# Changing a nanobody against an Algoriphagus PRC-barrel domain-containing protein

Target: MNTDYHFPISSSTTCHCTIKTARDEKVGKIKDLMIDTETGEVVYAVLAIDEGFLNMGTKLLALPWQAFHFHTQQHDVIIVNVDKEKLEKAPGFDEDNWPSGPQHEFIDDIHTYYGFERRLIKA

Starting nanobody, numbered sequentially like the target: DVQLVESGGGLVQAGGSLRLSCAASGFTFSNSVMYWGRQAPGKGREWVSGILSDGSFAAYASSVKGRFTISRDNAKNTLYLQMNNLKPEDTALYYCVKAFKEWGLFRFINEKNAYWGQGTQVTVSS

Modelled complex:
């Protein structure tokens, strides 16, 4: 039995929040939320790192939704529970190379990379 | 001038092993995510495996997971693919692949935005 309290937040609000590490280091912003079309769950978030590539667009990262936690007291801050060095070394993509198709194996790979178990779809 | 030169292909019996190598030049190899791709006769190109620039993480196509191991030696600018328990369906031209950018997705490579070597042929007989 899942006893977690669930509450709604708009995607617009989520994408306007400042993303910080647990060490209060500003990372960037969530650019988009990728939603499973069958379950309606957010499968991963696309994080835009504040530093982009010169003349080549911005580095985007796909992170499991479980990596993000809302700040308990600062309602415009979301904490990403991944250290900055791991985010900097992570593979990423740009506007021209978004993940495509069903992405099932890609989603499994990002969960493994970041050290999260992939959650089962709840009934 | 990015150059990717594959070697180590050949004819092998089903159940056998091969180790592919890719000599890389013309870019900073140690900064780049690297991939192996393949193309079976009459089929499109298929992503096989990818590895982070420092070798700390690798991903595999489900058809090869557990049998193939990607690795790299950044001191020698060389990418490897150890292929064990080979099957006839592994018969293909195997390519070393570098995305245009130093970073890329674990799994998918946009074929139009990547450098592909000439390939090394692997043939697995029954």

All structures and effects of sequence changes described here are computed, not measured.

## Asn31Asp + Leu52Ile + Leu105Phe

The verdict on this mutant is a predicted improvement over the starting design. Binder position 31, in CDR1, makes no lasting contact as either Asn or Asp. In CDR2, Leu52 lies against the target's Pro91 and Tyr113, whereas Ile52 only brushes Lys89 and Tyr113.

In CDR3, Leu105 packs against target Phe93, Pro99 and Phe106 and forms a backbone hydrogen bond with Gly92, while Phe105 merely grazes Gly92. Binder Asn110 also loses its hydrogen bond to target Asn97. These thinner contacts do not explain the gain, and no single change can be credited. The mutant becomes the incumbent, the best design so far and the base for further changes.

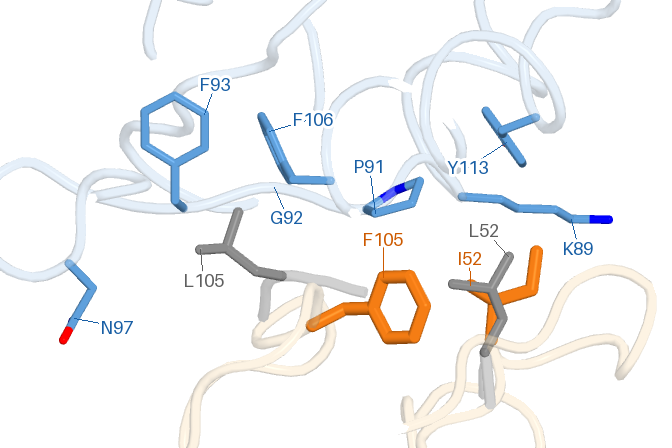
Leu105Phe and Leu52Ile near target Pro91, Gly92 and Tyr113, with old side chains gray, new ones orange and target residues blue. These views use one predicted model apiece and draw its polar contacts as dashes; some don't hold up in repeat predictions, and the text doesn't count them.

## Trp103Tyr + Phe105Ile + Phe106Ala + Arg107Tyr

Here's the deal with this mutant: it is predicted to bind far worse. In the incumbent, Trp103 covers the target's Lys59 and Gly92 to Asp94, binder Phe106 rests on target Pro91, Phe106 and Asp109, and Arg107 forms salt bridges with Glu105 and Asp109. The changes shrink the aromatic side chains and remove a positive charge, either of which could matter. No reliable pose emerges, so the new contacts are unknown. The incumbent stays.

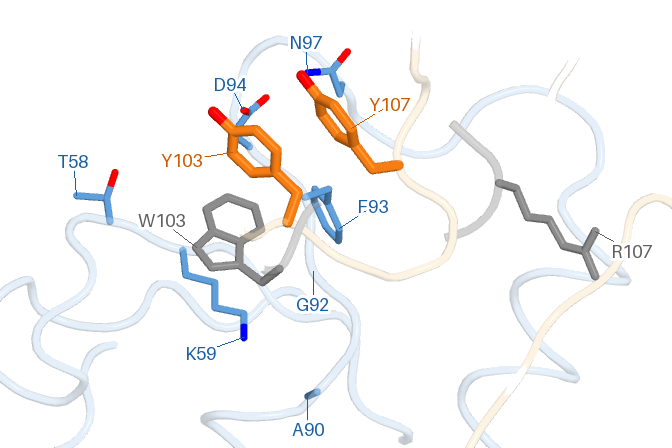
Trp103Tyr and Arg107Tyr laid onto the incumbent's pose, with target Lys59, Gly92, Phe93 and Asp94.

## Ile52Ser + Phe105Asp + Arg107Asn + Phe108His

The predicted interaction suffers greatly, and the mutant cannot be placed with confidence. Binder Ile52 and Phe105 have only light contacts to lose, and Phe108 has no steady ones. Asn107, however, cannot replace arginine's charge pairing with target Glu105 and Asp109, and Asp105 adds negative charge to the same loop. That is a plausible cause, though not an isolated one.

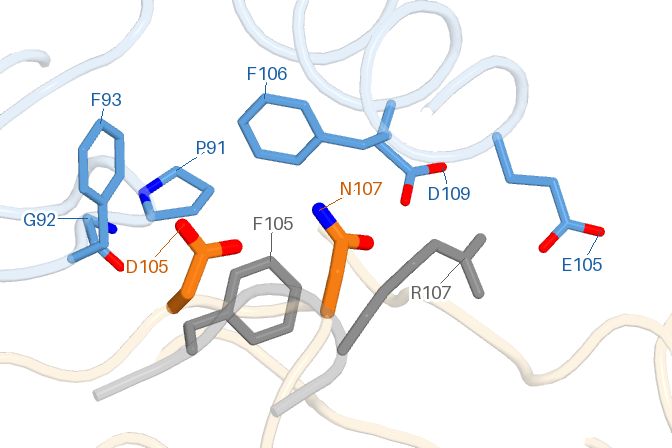
Phe105Asp and Arg107Asn laid onto the incumbent's pose, with target Gly92, Glu105 and Asp109.

## Asp54Ser + Glu102Lys + Phe106Ile

This mutant is judged a severely impaired binder in the prediction, with no dependable pose. Ser54 gives up the salt bridge between binder Asp54 and target Lys89. Ile106 puts a branched chain where a flat ring meets target Pro91, Phe106 and Asp109. Glu102Lys reverses a CDR3 charge that has no steady partner on the target. The blame cannot be divided among them.

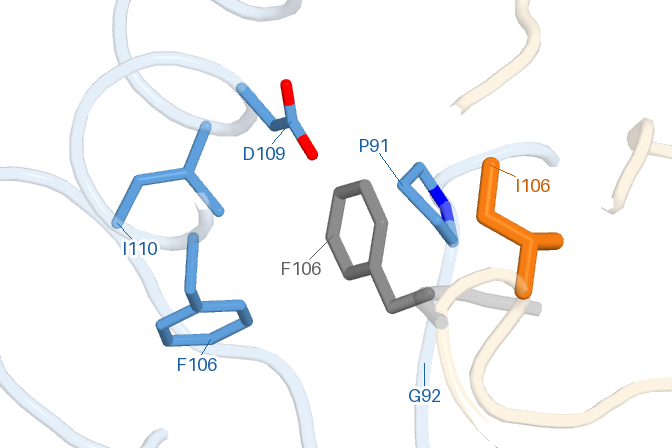
Phe106Ile beside target Pro91, Phe106 and Asp109.

## Phe106Leu + Arg107Met + Phe108Trp

This one is expected to bind much worse, and its position on the target is uncertain. Binder Met107 keeps much of arginine's length but has no charge to offer target Glu105 and Asp109. Meanwhile Leu106 removes the ring from target Pro91, and Trp108 enlarges a side chain that makes no lasting contact. Keeping the loop hydrophobic does not seem to be enough.

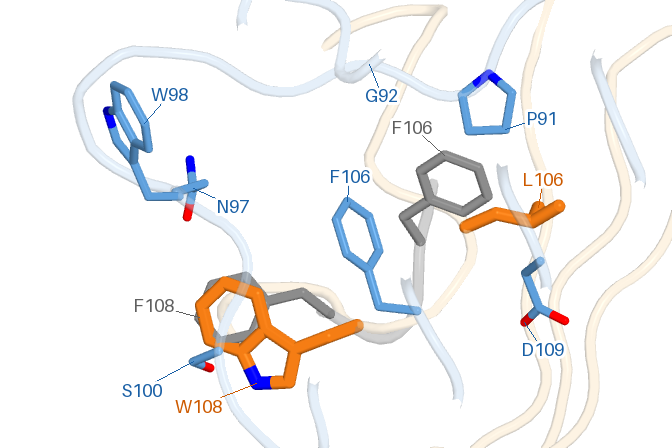
Phe108Trp and Phe106Leu near target Pro91, Asn97 and Phe106.

## Phe57Pro + Phe106Val + Asn110Asp

The modelled interaction deteriorates sharply, leaving no trustworthy pose. Binder Phe57, in CDR2, lies on Asp109, Thr112 and Tyr113 in a target helix. Proline offers much less surface and constrains the backbone. Val106 also reduces the surface available to target Pro91, while Asp110 adds charge at a position that only skims target Asn97.

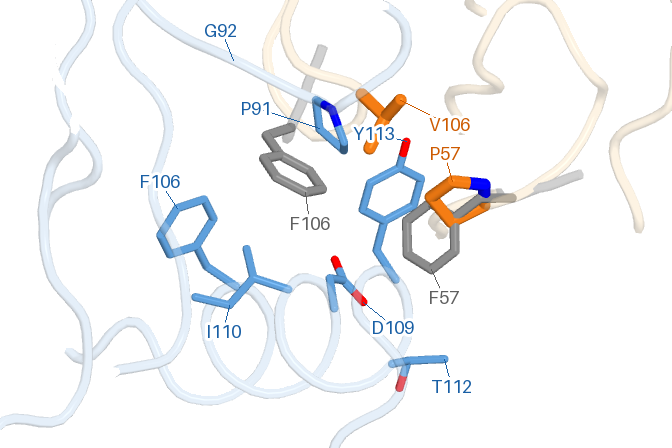
Phe106Val and Phe57Pro laid onto the incumbent's pose, with target Pro91, Asp109, Thr112 and Tyr113.

## Ser53Glu + Phe57Val + Phe105Tyr + Arg107His

The computed verdict is a much poorer binder, again without a settled pose. Binder Ser53 has no regular contact, and Phe105Tyr adds a hydroxyl to a lightly engaged residue. The other changes are likelier culprits. Val57 is small for the target's Thr112 and Tyr113 patch, and His107, shorter than arginine and mostly neutral, is a poor partner for Glu105 and Asp109.

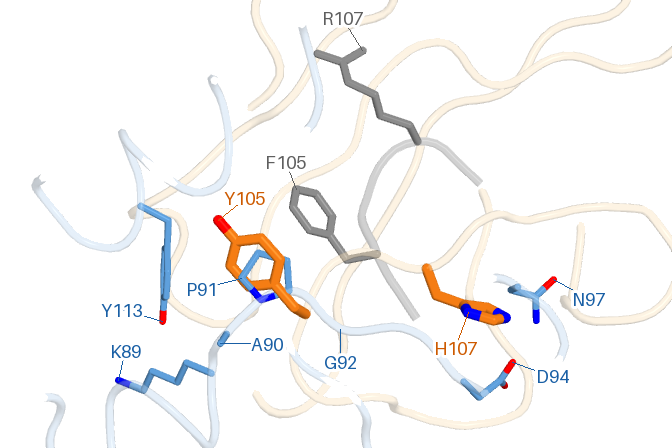
Phe105Tyr and Arg107His laid onto the incumbent's pose, with target Pro91, Gly92 and Asp94.

## Ile52Ala + Asp54Lys + Phe57Leu + Phe108Ser

Predicted binding is far worse, and no convincing pose is found. Binder Lys54 turns the attraction to target Lys89 into a possible repulsion. Ala52 and Leu57 both reduce the bulk facing target Tyr113, and Ser108 replaces a ring with no steady contact. The combined disruption of CDR2 may account for the result.

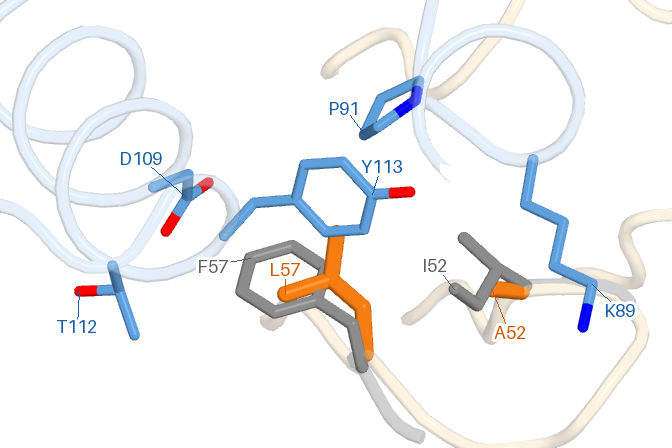
Phe57Leu and Ile52Ala laid onto the incumbent's pose, with target Lys89, Thr112 and Tyr113.

## Arg107Asn

The predicted interaction suffers badly from this change alone, and the pose becomes unreliable. Binder Arg107 reaches the acidic target residues Glu105 and Asp109 with a long, positively charged side chain, whereas asparagine is short and neutral. This suggests that the salt bridges anchor the interface, which fits the poor showing of the mutants carrying Tyr, Met or His here.

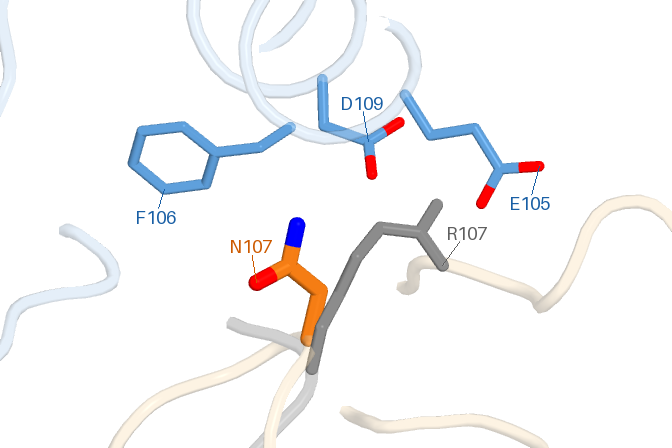
Arg107Asn facing target Glu105, Phe106 and Asp109.

## Phe57Glu

The prediction marks this mutant as a greatly impaired binder, with no credible pose. Glutamate removes the binder's ring from target Thr112 and Tyr113 and brings a negative charge toward Asp109. Lost packing is the explanation that would also cover Pro, Val and Leu at position 57, although those came with other changes. Repulsion may add to the cost here.

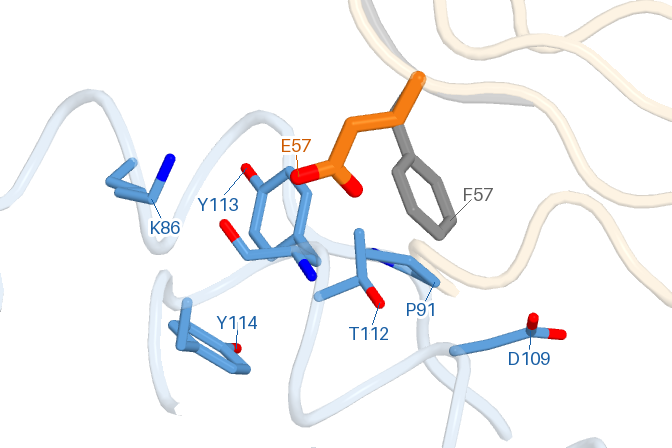
Phe57Glu laid onto the incumbent's pose, with target Asp109, Thr112 and Tyr113.

## Ala59Val + Gly104Gln + Phe106Pro + Phe108Leu

This mutant is predicted to bind far better. Binder Val59 packs against target Asp109, which alanine only grazes. Gln104 lightly touches the target loop from Pro91 to Asp94, along with Asn97, where glycine has no steady contact. Pro106 keeps only the contact with target Pro91, but Leu108 settles against target Phe93, Pro99 and Phe106, a hydrophobic patch that Phe108 does not engage.

Unchanged binder residues gain too. Trp103 and Phe105 form backbone hydrogen bonds with target Gly92, and Phe105 now packs against target Phe106. Proline may hold CDR3 in a shape that allows this, but its contribution is not isolated. Evidently position 106 does not require an aromatic ring. All these changes pass into the new incumbent.

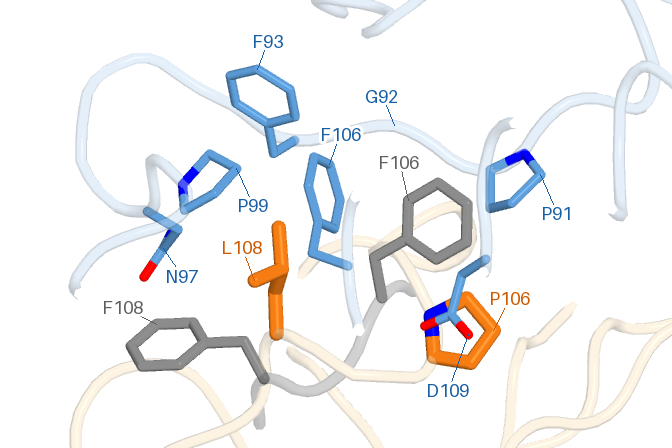
Phe108Leu and Phe106Pro with target Pro91, Phe93, Pro99 and Phe106.

## Gln104Thr + Phe105Val + Arg107Thr + Leu108Lys

The modelled interaction is greatly weakened, and no secure pose remains. Binder Phe105 now sits against target Pro91, Phe106, Asp109 and Ile110, a surface valine is probably too small to cover. Thr107 removes the charge behind the salt bridges, Lys108 brings a charge to the hydrophobic patch, and Thr104 shortens a lightly touching side chain. Several of these could be costly alone.

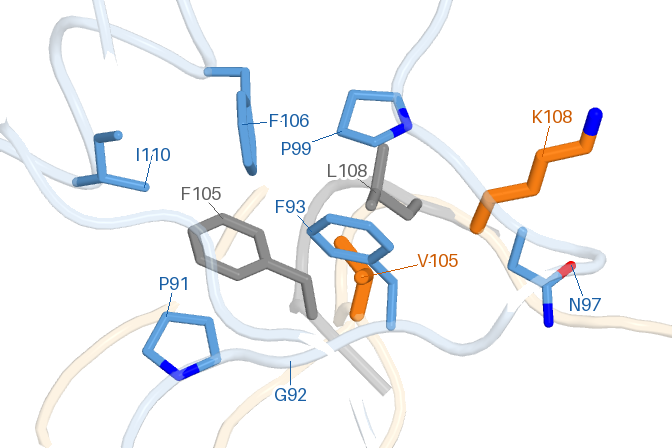
Phe105Val and Leu108Lys with target Pro91, Phe93, Pro99 and Phe106.

## Gln104Ile + Leu108Trp + Asn113Lys

The predicted verdict is a heavily impaired binder. Binder Ile104 still skims the target loop but misses Phe93 and Asn97. Trp108 keeps target Pro99 and Phe106 while losing Phe93, perhaps because its ring is too bulky to sit as leucine does. Lys113 trades asparagine's packing and hydrogen bond with target Asn97 for a salt bridge with Asp96. A new salt bridge does not guarantee a better design.

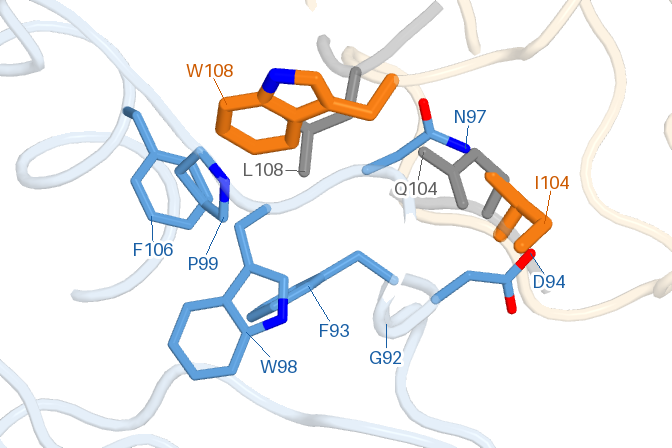
Leu108Trp and Gln104Ile near target Phe93, Asn97, Pro99 and Phe106.

## Leu108Gln

Here the expectation is weaker binding. Binder Gln108 keeps contact with target Pro99 and hydrogen bonds to the backbone of Asn97, but it leaves Phe93 and Phe106. Binder Arg107 also loses its packing on target Phe106, and Asn113 parts from Asn97. A polar amide seems a poor exchange for leucine's fit against aromatic rings.

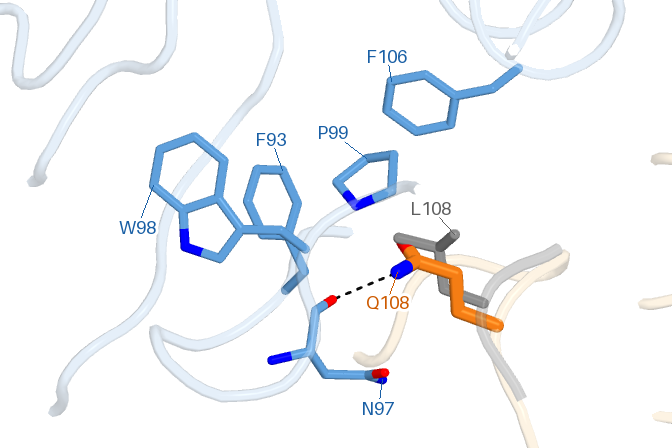
Leu108Gln beside target Phe93, Asn97, Pro99 and Phe106.

## Phe105Met

The predicted interaction suffers. Binder Met105 retains the backbone hydrogen bond with target Gly92 and packs on Pro91, Gly92 and Phe106, but it no longer reaches Asp109 or Ile110. Elsewhere, binder Arg107 gains packing on Asp109, Leu108 exchanges target Phe106 for a backbone hydrogen bond to Asn97, and Asn113 loses Asn97. In this loop arrangement, a broad ring probably fills the site better than a flexible chain.

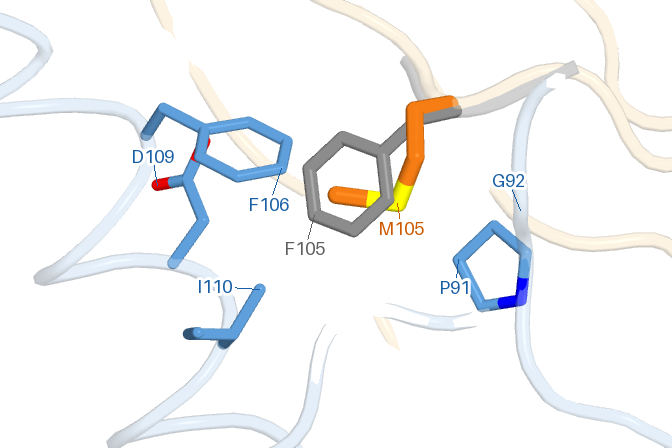
Phe105Met with target Pro91, Gly92, Phe106, Asp109 and Ile110.

## Ile109Leu

This mutant comes out as an improved binder in the prediction. Binder Ile109 has no steady contact and Leu109 only brushes target Asn97, so the effect is probably indirect. Binder Arg107 gains packing on target Asp109 and Leu108 gains a backbone hydrogen bond to Asn97, while Asn113 loses its hold on Asn97.

The same shifts accompany Phe105Met, but here the packing of binder Phe105 and Leu108 is preserved. Moving the side-chain branch away from the backbone may let the loop settle more easily. The mutant becomes the incumbent.

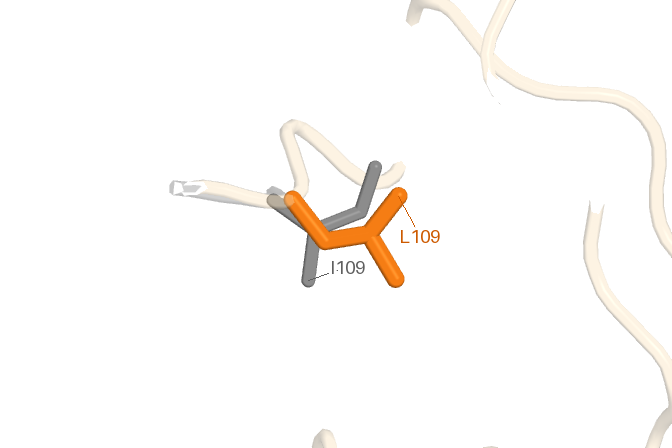
Ile109Leu, with no target residue close enough to be drawn.

## Leu108Ser

This one is predicted to bind far worse. Binder Ser108 keeps none of leucine's packing on target Phe93, Pro99 and Phe106, nor the backbone hydrogen bond to Asn97. Binder Arg107 again loses target Phe106. Serine is both small and polar, which may be why it costs more than glutamine, a residue that still reaches Pro99.

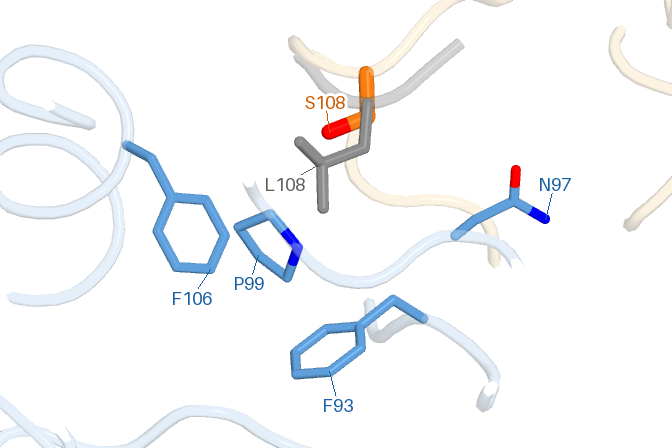
Leu108Ser facing target Phe93, Asn97, Pro99 and Phe106.

## Gln104Phe

The computed interaction weakens. Binder Phe104 packs against target Phe93 and Asn97, replacing glutamine's light touches along the loop, and binder Asp54 regains its salt bridge with Lys89. However, Arg107 loses its packing on target Asp109, and Leu108 loses its backbone hydrogen bond to Asn97. The ring may make its own contacts by nudging its neighbors out of place. The incumbent stays.

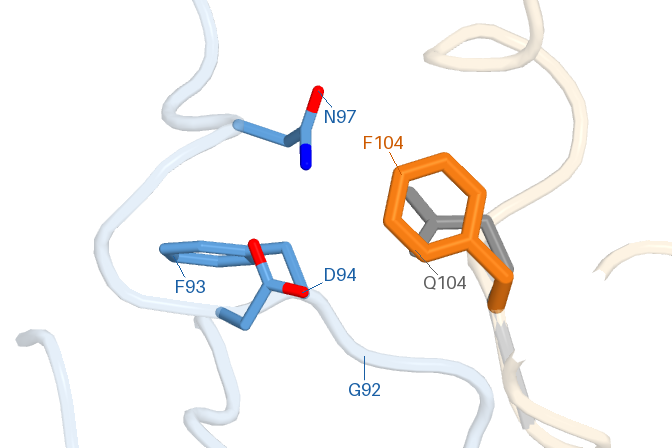
Gln104Phe beside target Gly92, Phe93, Asp94 and Asn97.

## The resulting design

The best design overall is the Ile109Leu mutant: DVQLVESGGGLVQAGGSLRLSCAASGFTFSDSVMYWGRQAPGKGREWVSGIISDGSFAVYASSVKGRFTISRDNAKNTLYLQMNNLKPEDTALYYCVKAFKEWQFPRLLNEKNAYWGQGTQVTVSS

It carries Asn31Asp + Leu52Ile + Ala59Val + Gly104Gln + Leu105Phe + Phe106Pro + Phe108Leu + Ile109Leu. It is predicted to bind far better than the starting nanobody, with a confidently modelled interface.

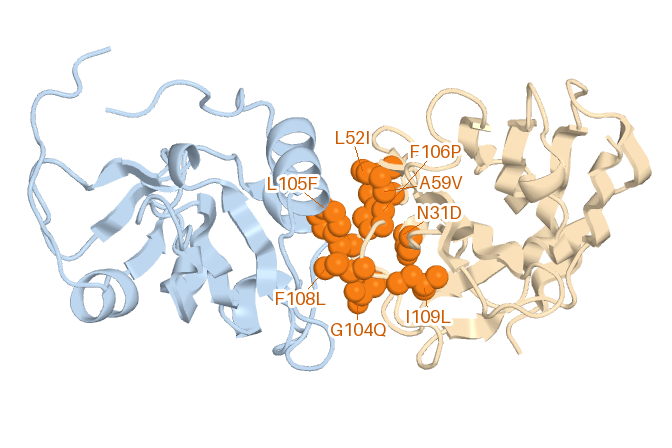
The whole final complex, with the target pale blue, the binder pale orange and side chains that differ from the start as orange spheres.

## What this target wants from a binder

The predictions favor a CDR3 that combines charge pairing with well-fitted hydrophobic side chains. Binder position 107 needs a long, positive side chain, here arginine, for target Glu105 and Asp109. Position 108 does best with leucine against target Phe93, Pro99 and Phe106, and position 105 with phenylalanine against Pro91, Phe106, Asp109 and Ile110. Binder Trp103 and Phe105 hold target Gly92 through backbone hydrogen bonds, and Lys101 pairs with Asp94, though neither Trp103 nor Lys101 is tested alone.

In CDR2, the predictions favor phenylalanine at 57 against target Asp109, Thr112 and Tyr113. Binder Ile52 and Pro106 pack on target Pro91, and Val59 on Asp109, but their individual worth is unresolved. Leucine is preferred to isoleucine at binder position 109, probably for its effect on the loop.

The changes to avoid are those that neutralize binder position 107, put an acid at 57, make 108 small or polar, or remove the ring at 105. Extra bulk at 104, and possibly at 108, is also disfavored, since a new contact appears to help only if the surrounding ones survive.